Designing a minibinder against a pentatricopeptide repeat protein

The target is a pentatricopeptide repeat-containing protein from Pentapetalae.

Target sequence: MDFLMLITAYGKQGDFIKAKRVLSYMNRNGYVPSVGSHTALMEAYGRGGQYNKGKAVFRRMQTSGPEPSALTYQVILKISVEGNKFKEADAVFEDLIKDEKSPLKPDQNMFHMMIYMHRKAGNYEKARKFFLLNG

Starting binder: SQARLDALIIEVLKLDGQIDNEKDPDKKEALLKRAQEVYAEYLKAGGKPDPEVAEYLEEEQAKADAR

Folding the sequences together gives this model.
Amino acid sequence: MDFLMLITAYGKQGDFIKAKRVLSYMNRNGYVPSVGSHTALMEAYGRGGQYNKGKAVFRRMQTSGPEPSALTYQVILKISVEGNKFKEADAVFEDLIKDEKSPLKPDQNMFHMMIYMHRKAGNYEKARKFFLLNG
Amino acid sequence: SQARLDALIIEVLKLDGQIDNEKDPDKKEALLKRAQEVYAEYLKAGGKPDPEVAEYLEEEQAKADAR
């Protein structure tokens, strides 16, 4: 049983206050939070209605580490779509596919989110393009 | 050891979540008492005081006393 399990549970609940409390303890005691811990905090913020704070965590991961994982990208896309941040969701997806140095590729879940989002927005041509790119 | 300290603080942090979710005041107070006991053990074992945990437990005790 470790800190990651606890932060993940609070993240799924949207309880960013308690998620931050776990992270604060880790930092005060010399632990380096994992990519999973930062991703869970992002999810906590998004589910808690604090999209801008969740985005800030993501940007800090991109600049100072730990490097975003595939799950990190799924979470930032999910909270962007749920928060009606459609342009930001497009930008995040673009960052993922444009980064030729990254081994990360969009997965089926990410394509489904983009297809769903664009259909909801009435952008049927874009939704079709994402569908054809997925295969 | 640090592993023991971590296990104790993780138990306190779990109990904090259970306290927030408990609707029965008597069960809530029992959980609070347990959390206070585990945190006291953490301090006795050499754990660094955690101001956020301490504040939470003090606030919950004040709510229980006002009842």

All structures and changes in binding described here are computed predictions, not measurements.

The binder's L13, in helix 1, lies against target L6, R21 and V22, and its backbone hydrogen bonds to target Y10. Does L13F hurt predicted binding?

Result: No, it helps greatly, and this variant becomes the working design, the basis for further mutations. F13 keeps those contacts and adds target Y25, although binder D6 loses its hydrogen bond to that tyrosine. The larger ring probably fills this mostly nonpolar site better.

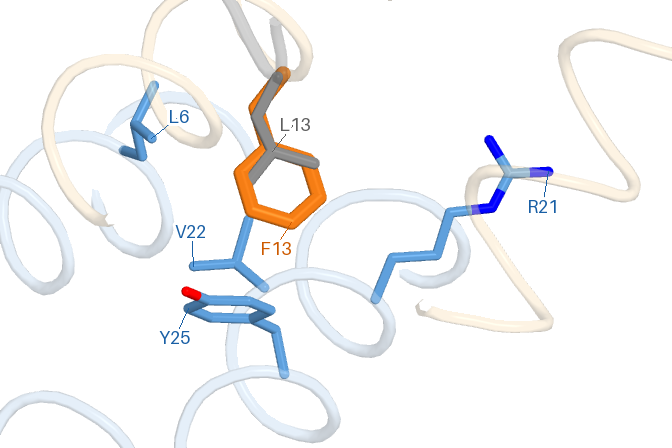
L13F beside target L6, R21, V22 and Y25, with the old side chain gray, the new one orange and target residues blue. In every panel, a dashed line is a polar contact in that particular model; the text follows the consensus of the predictions, so the two can differ.

Binder D16, also in helix 1, only grazes target K18. Would D16W hurt how the binder sticks?

Result: No, likely no real effect, so D16 stays. The tryptophan rests on target K18 and R21, but binder I9, F13 and D20 each lose a contact, which may offset the gains.

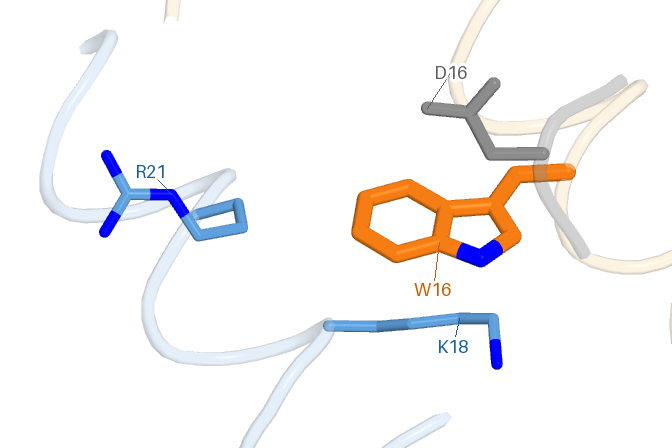
D16W with target K18 and R21.

In helix 3, binder E52 touches target R21 and forms a salt bridge with R28. Is binding lost with E52K?

Result: Yes, predicted binding declines sharply, and the mutation is dropped. The variant cannot be placed on the target with confidence. A positive charge near two arginines is a plausible cause.

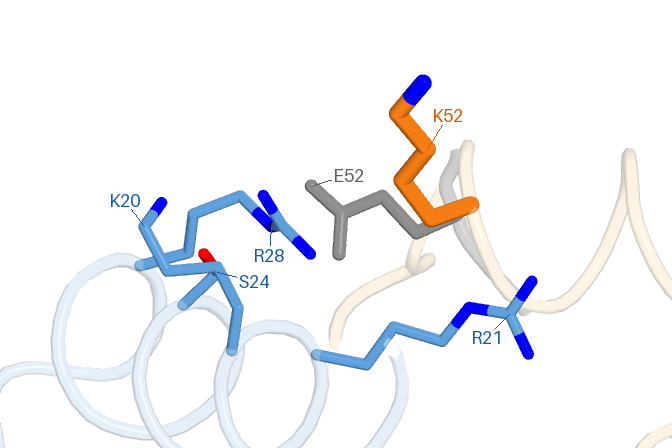
E52K, overlaid on the working design's pose, with target K20, R21, S24 and R28.

Binder K14, in helix 1, makes only glancing contact with target L6 and Y10. Were the binder to carry K14W, how would it fare against the working design?

Result: Likely better, and W14 is carried forward. It settles against target M1, while binder D6 stops packing on target Y31. A broad ring presumably covers the nonpolar methionine better than a charged lysine can.

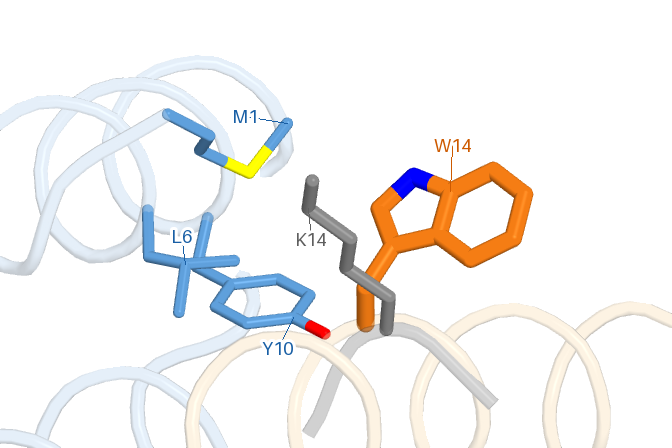
K14W with target M1, L6 and Y10.

Binder D50, in the loop before helix 3, touches target Y25 and pairs with R28. Does D50E weaken the binder's hold?

Result: No, the predicted hold is about the same, and D50 remains. Glutamate preserves both the packing and the salt bridge, suggesting that either acid can serve here.

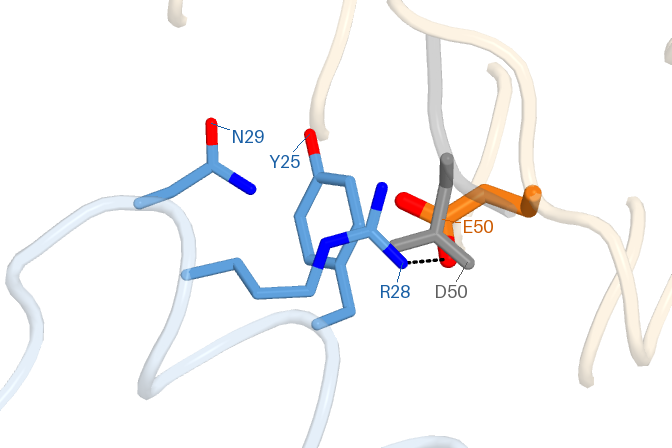
D50E with target Y25, R28 and N29.

Binder F13 sits among target L6, R21, V22 and Y25. Is the reversion F13L predicted to improve on the working design, now that W14 is present?

Result: No, it is a step backward, so F13 is kept. Leucine retains L6, V22, Y25 and the backbone bond to Y10, but loses R21. Since leucine can reach Y25 too, phenylalanine's advantage seems to lie in filling the whole site.

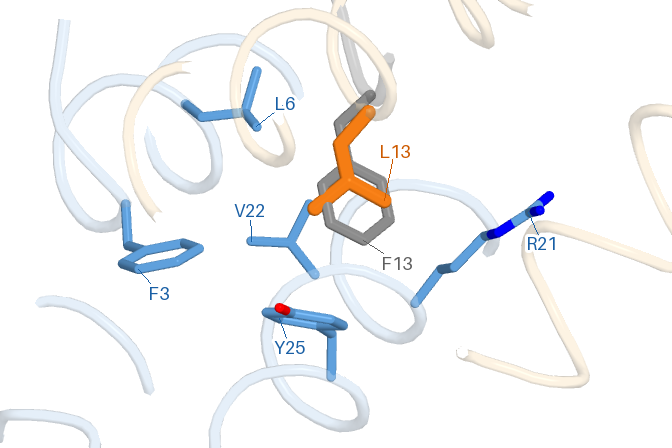
F13L with target F3, L6, R21, V22 and Y25.

Binder P51, at the start of helix 3, rests on target R28. Does P51W hurt predicted binding?

Result: Yes, severely, and it is discarded. Tryptophan finds no stable contact. Binder Y42 and D50 lose interactions with target Y25, and binder K48 loses its hydrogen bond to the R28 backbone. Proline's rigidity may help position these neighbors.

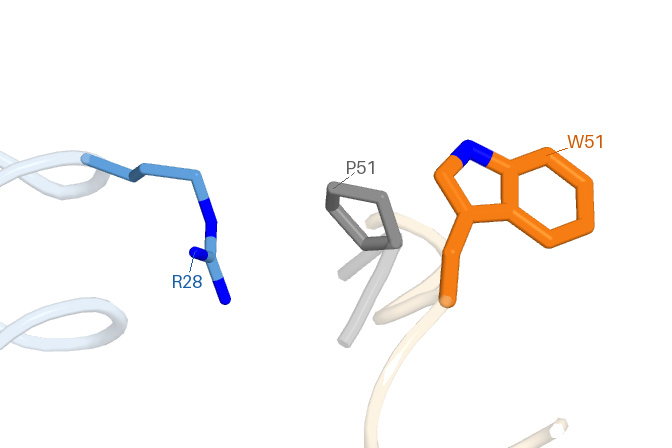
P51W with target R28.

Binder D6, in helix 1, touches target F3 and hydrogen bonds to Y31. Would D6R hurt how the binder sticks?

Result: No, it should help, and R6 joins F13 and W14 in the working design. The hydrogen bond goes, but arginine packs against both F3 and Y31. Its long chain and flat, positive tip probably suit aromatic rings better than a short acid does.

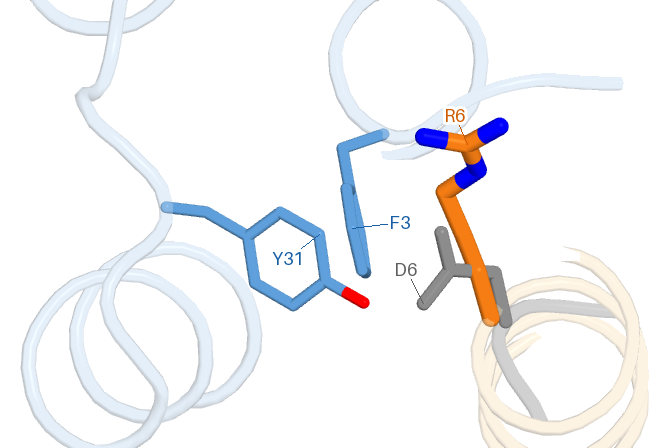
D6R with target F3 and Y31.

Binder I9, one helical turn along, contacts target F3 and Y25. Is binding lost with I9L?

Result: Yes, predicted binding falls steeply, with no reliable pose, so I9 stays. Leucine has the same size and similar chemistry but branches farther from the backbone, which suggests that shape matters here.

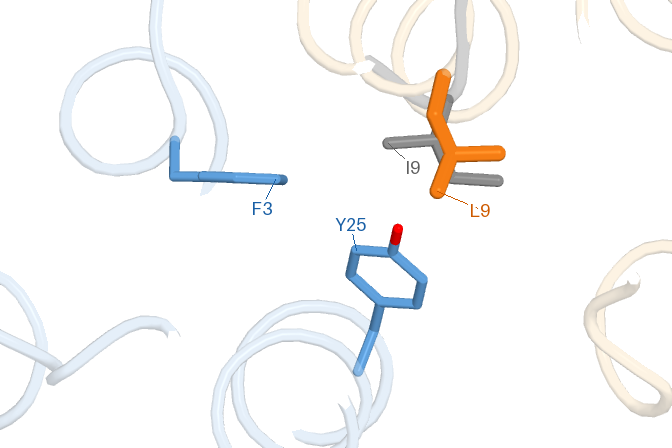
I9L with target F3 and Y25.

In the current working design, binder P51 just brushes target R28. How would a binder carrying P51R fare?

Result: Likely worse, and proline is retained. Arginine makes no lasting contact, while binder Y42 loses its packing on target Y25 and binder K48 its bond to R28. Both replacements disturb these same neighbors, supporting a structural role for proline.

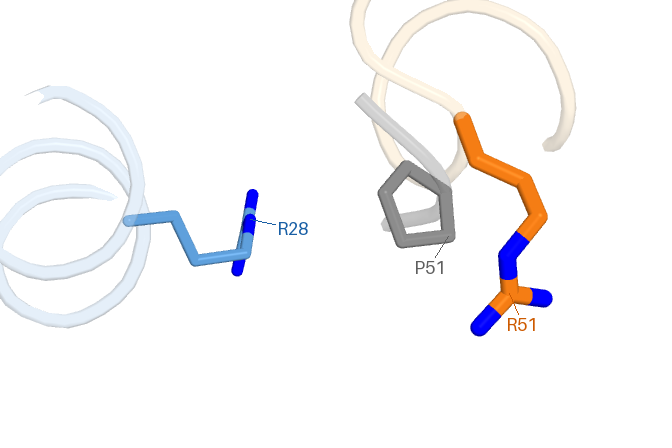
P51R with target R28.

Does I9V, which shortens the binder side chain lying against target F3 and Y25, reduce the hold?

Result: No, the predicted hold is essentially unaffected, and the working design keeps I9. Valine still reaches both rings. Like isoleucine, and unlike leucine, it branches at the beta carbon, which may be what this site needs.

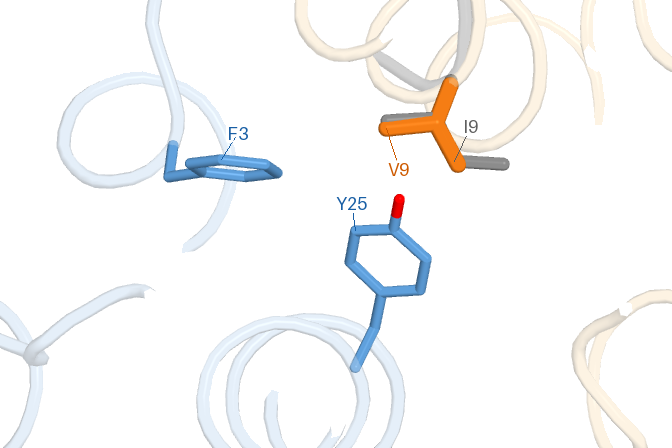
I9V with target F3 and Y25.

Binder I10, in helix 1, covers target M1, D2 and F3. Is I10H predicted to be an improvement?

Result: No, it is a large step backward and is not kept. Histidine touches M1, D2 and L6 but loses F3. A flat, polar ring is probably a poor substitute for an aliphatic chain on this largely nonpolar patch.

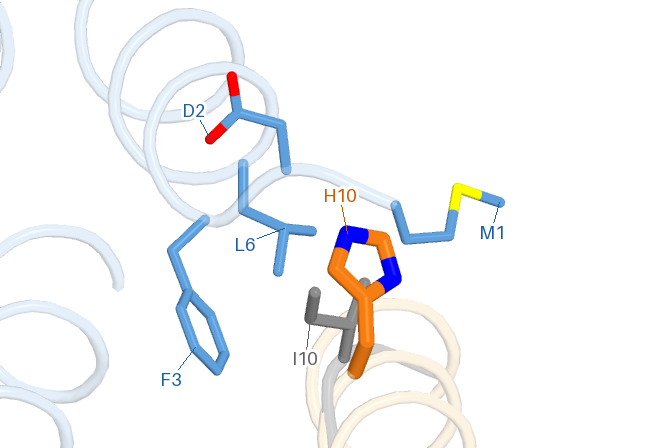
I10H with target M1, D2, F3 and L6.

Binder R6 lies against target F3 and Y31. Does R6L hurt predicted binding?

Result: Yes, it does, so R6 remains. Leucine touches both rings too, so these contacts alone do not explain the decline. Arginine's charge or reach may matter, as may the interactions lost elsewhere, between binder Y42 and target Y25 and between binder K48 and target R28.

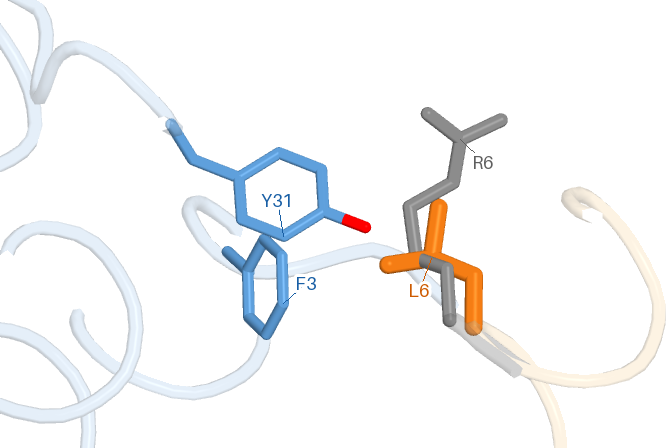
R6L with target F3 and Y31.

In helix 2, binder Y42 both packs against and hydrogen bonds to target Y25. Would Y42M hurt how the binder sticks?

Result: Yes, it is predicted to hurt badly, and it is dropped. Methionine scarcely reaches Y25, binder F13 loses target L6, and binder K48 and E52 lose their bonds to target R28. New salt bridges from binder D16 do not compensate. Tyrosine's ring and hydroxyl probably anchor this region.

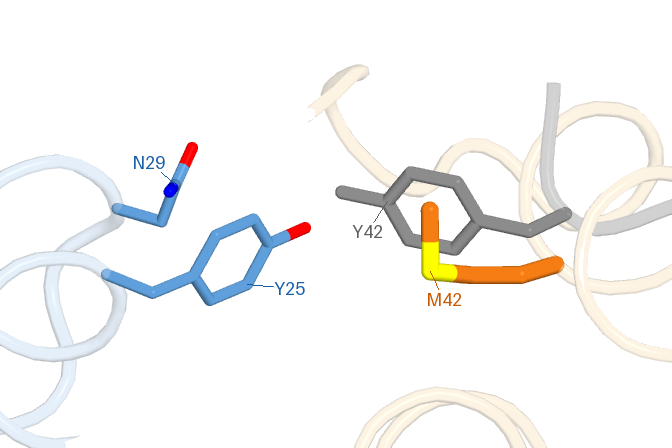
Y42M with target Y25 and N29.

Binder Y56, in helix 3, leans on target R21. Is binding lost with Y56D?

Result: No, predicted binding is preserved, though without a gain, so Y56 stays. Aspartate still touches R21 and adds a salt bridge to it. Charge pairing may roughly make up for the missing ring.

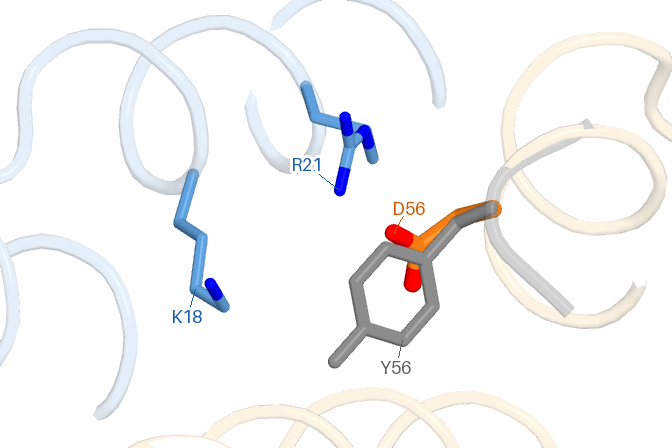
Y56D with target K18 and R21.

Were binder I10, which rests on target M1, D2 and F3, changed by I10L, how would the variant fare?

Result: Likely on par with the working design, which keeps I10. Leucine holds all three contacts and adds target L6. Compared with histidine, it suggests that an aliphatic group on F3 counts for more than reaching L6.

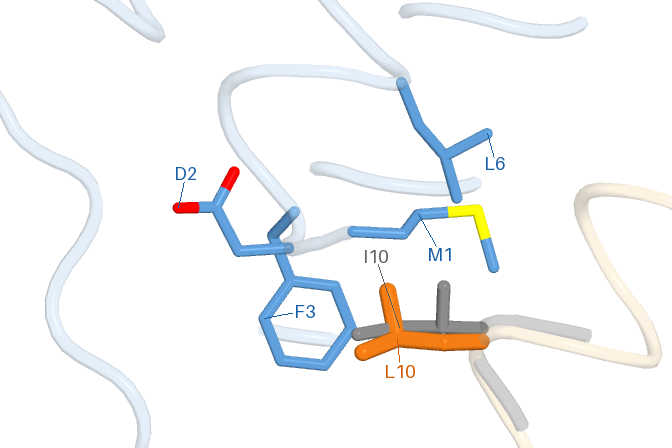
I10L with target M1, D2, F3 and L6.

With W14 and R6 now in place, binder E52 still forms its salt bridge to target R28. Does E52K reduce the hold in this background?

Result: Yes, the predicted hold is again much reduced, and E52 stays. Lysine hardly touches R28, and binder G17, Y42 and K48 each lose an interaction. Both tests are consistent with repulsion replacing attraction.

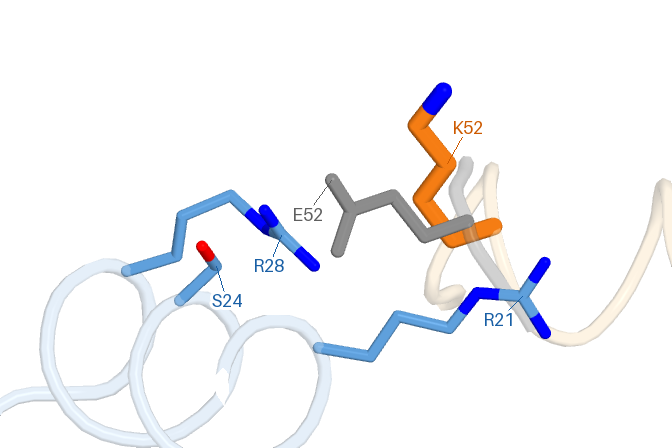
E52K with target R21, S24 and R28.

Binder G17, in helix 1, makes a backbone hydrogen bond to target Y10. Is G17M predicted to be an improvement?

Result: No, it is roughly equal and is not adopted. Methionine lies against target A9, Y10 and Q13, and binder N21 gains a hydrogen bond to Q13. The loss of the backbone bond may cancel these additions.

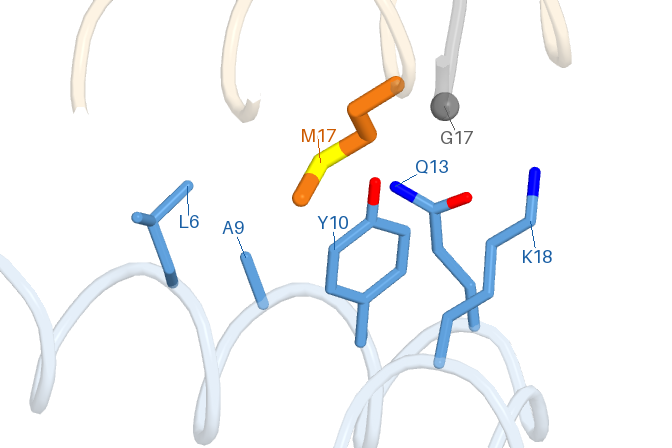
G17M with target L6, A9, Y10, Q13 and K18.

The best design overall is D6R/L13F/K14W, which has a confidently modelled interface and is predicted to bind far better than the starting binder.

Final binder: SQARLRALIIEVFWLDGQIDNEKDPDKKEALLKRAQEVYAEYLKAGGKPDPEVAEYLEEEQAKADAR

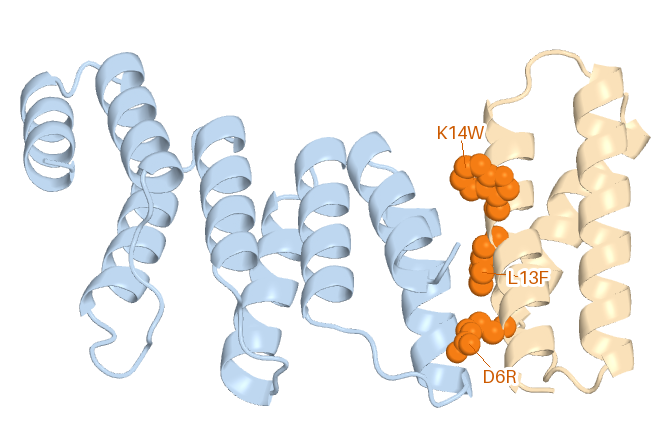
The final complex, with the target pale blue, the binder pale orange and the side chains that differ from the start shown as orange spheres.

The predictions favor a binder whose first helix fits closely over the target's nonpolar and aromatic residues. On the binder, that means phenylalanine at 13 among target L6, R21, V22 and Y25, tryptophan at 14 against target M1, and arginine at 6 across target F3 and Y31. Position 9 does best with beta-branched isoleucine or valine, while position 10 accepts isoleucine or leucine. Beyond that helix, they favor binder Y42 against target Y25, proline at 51, and acids at 50 and 52 facing target R28.

The models argue against leucine at 6, 9 or 13, histidine at 10, methionine at 42, bulky replacements for P51 and lysine at 52. Binder positions 16, 17 and 56 tolerate the changes tried, but their added contacts bring no clear predicted gain.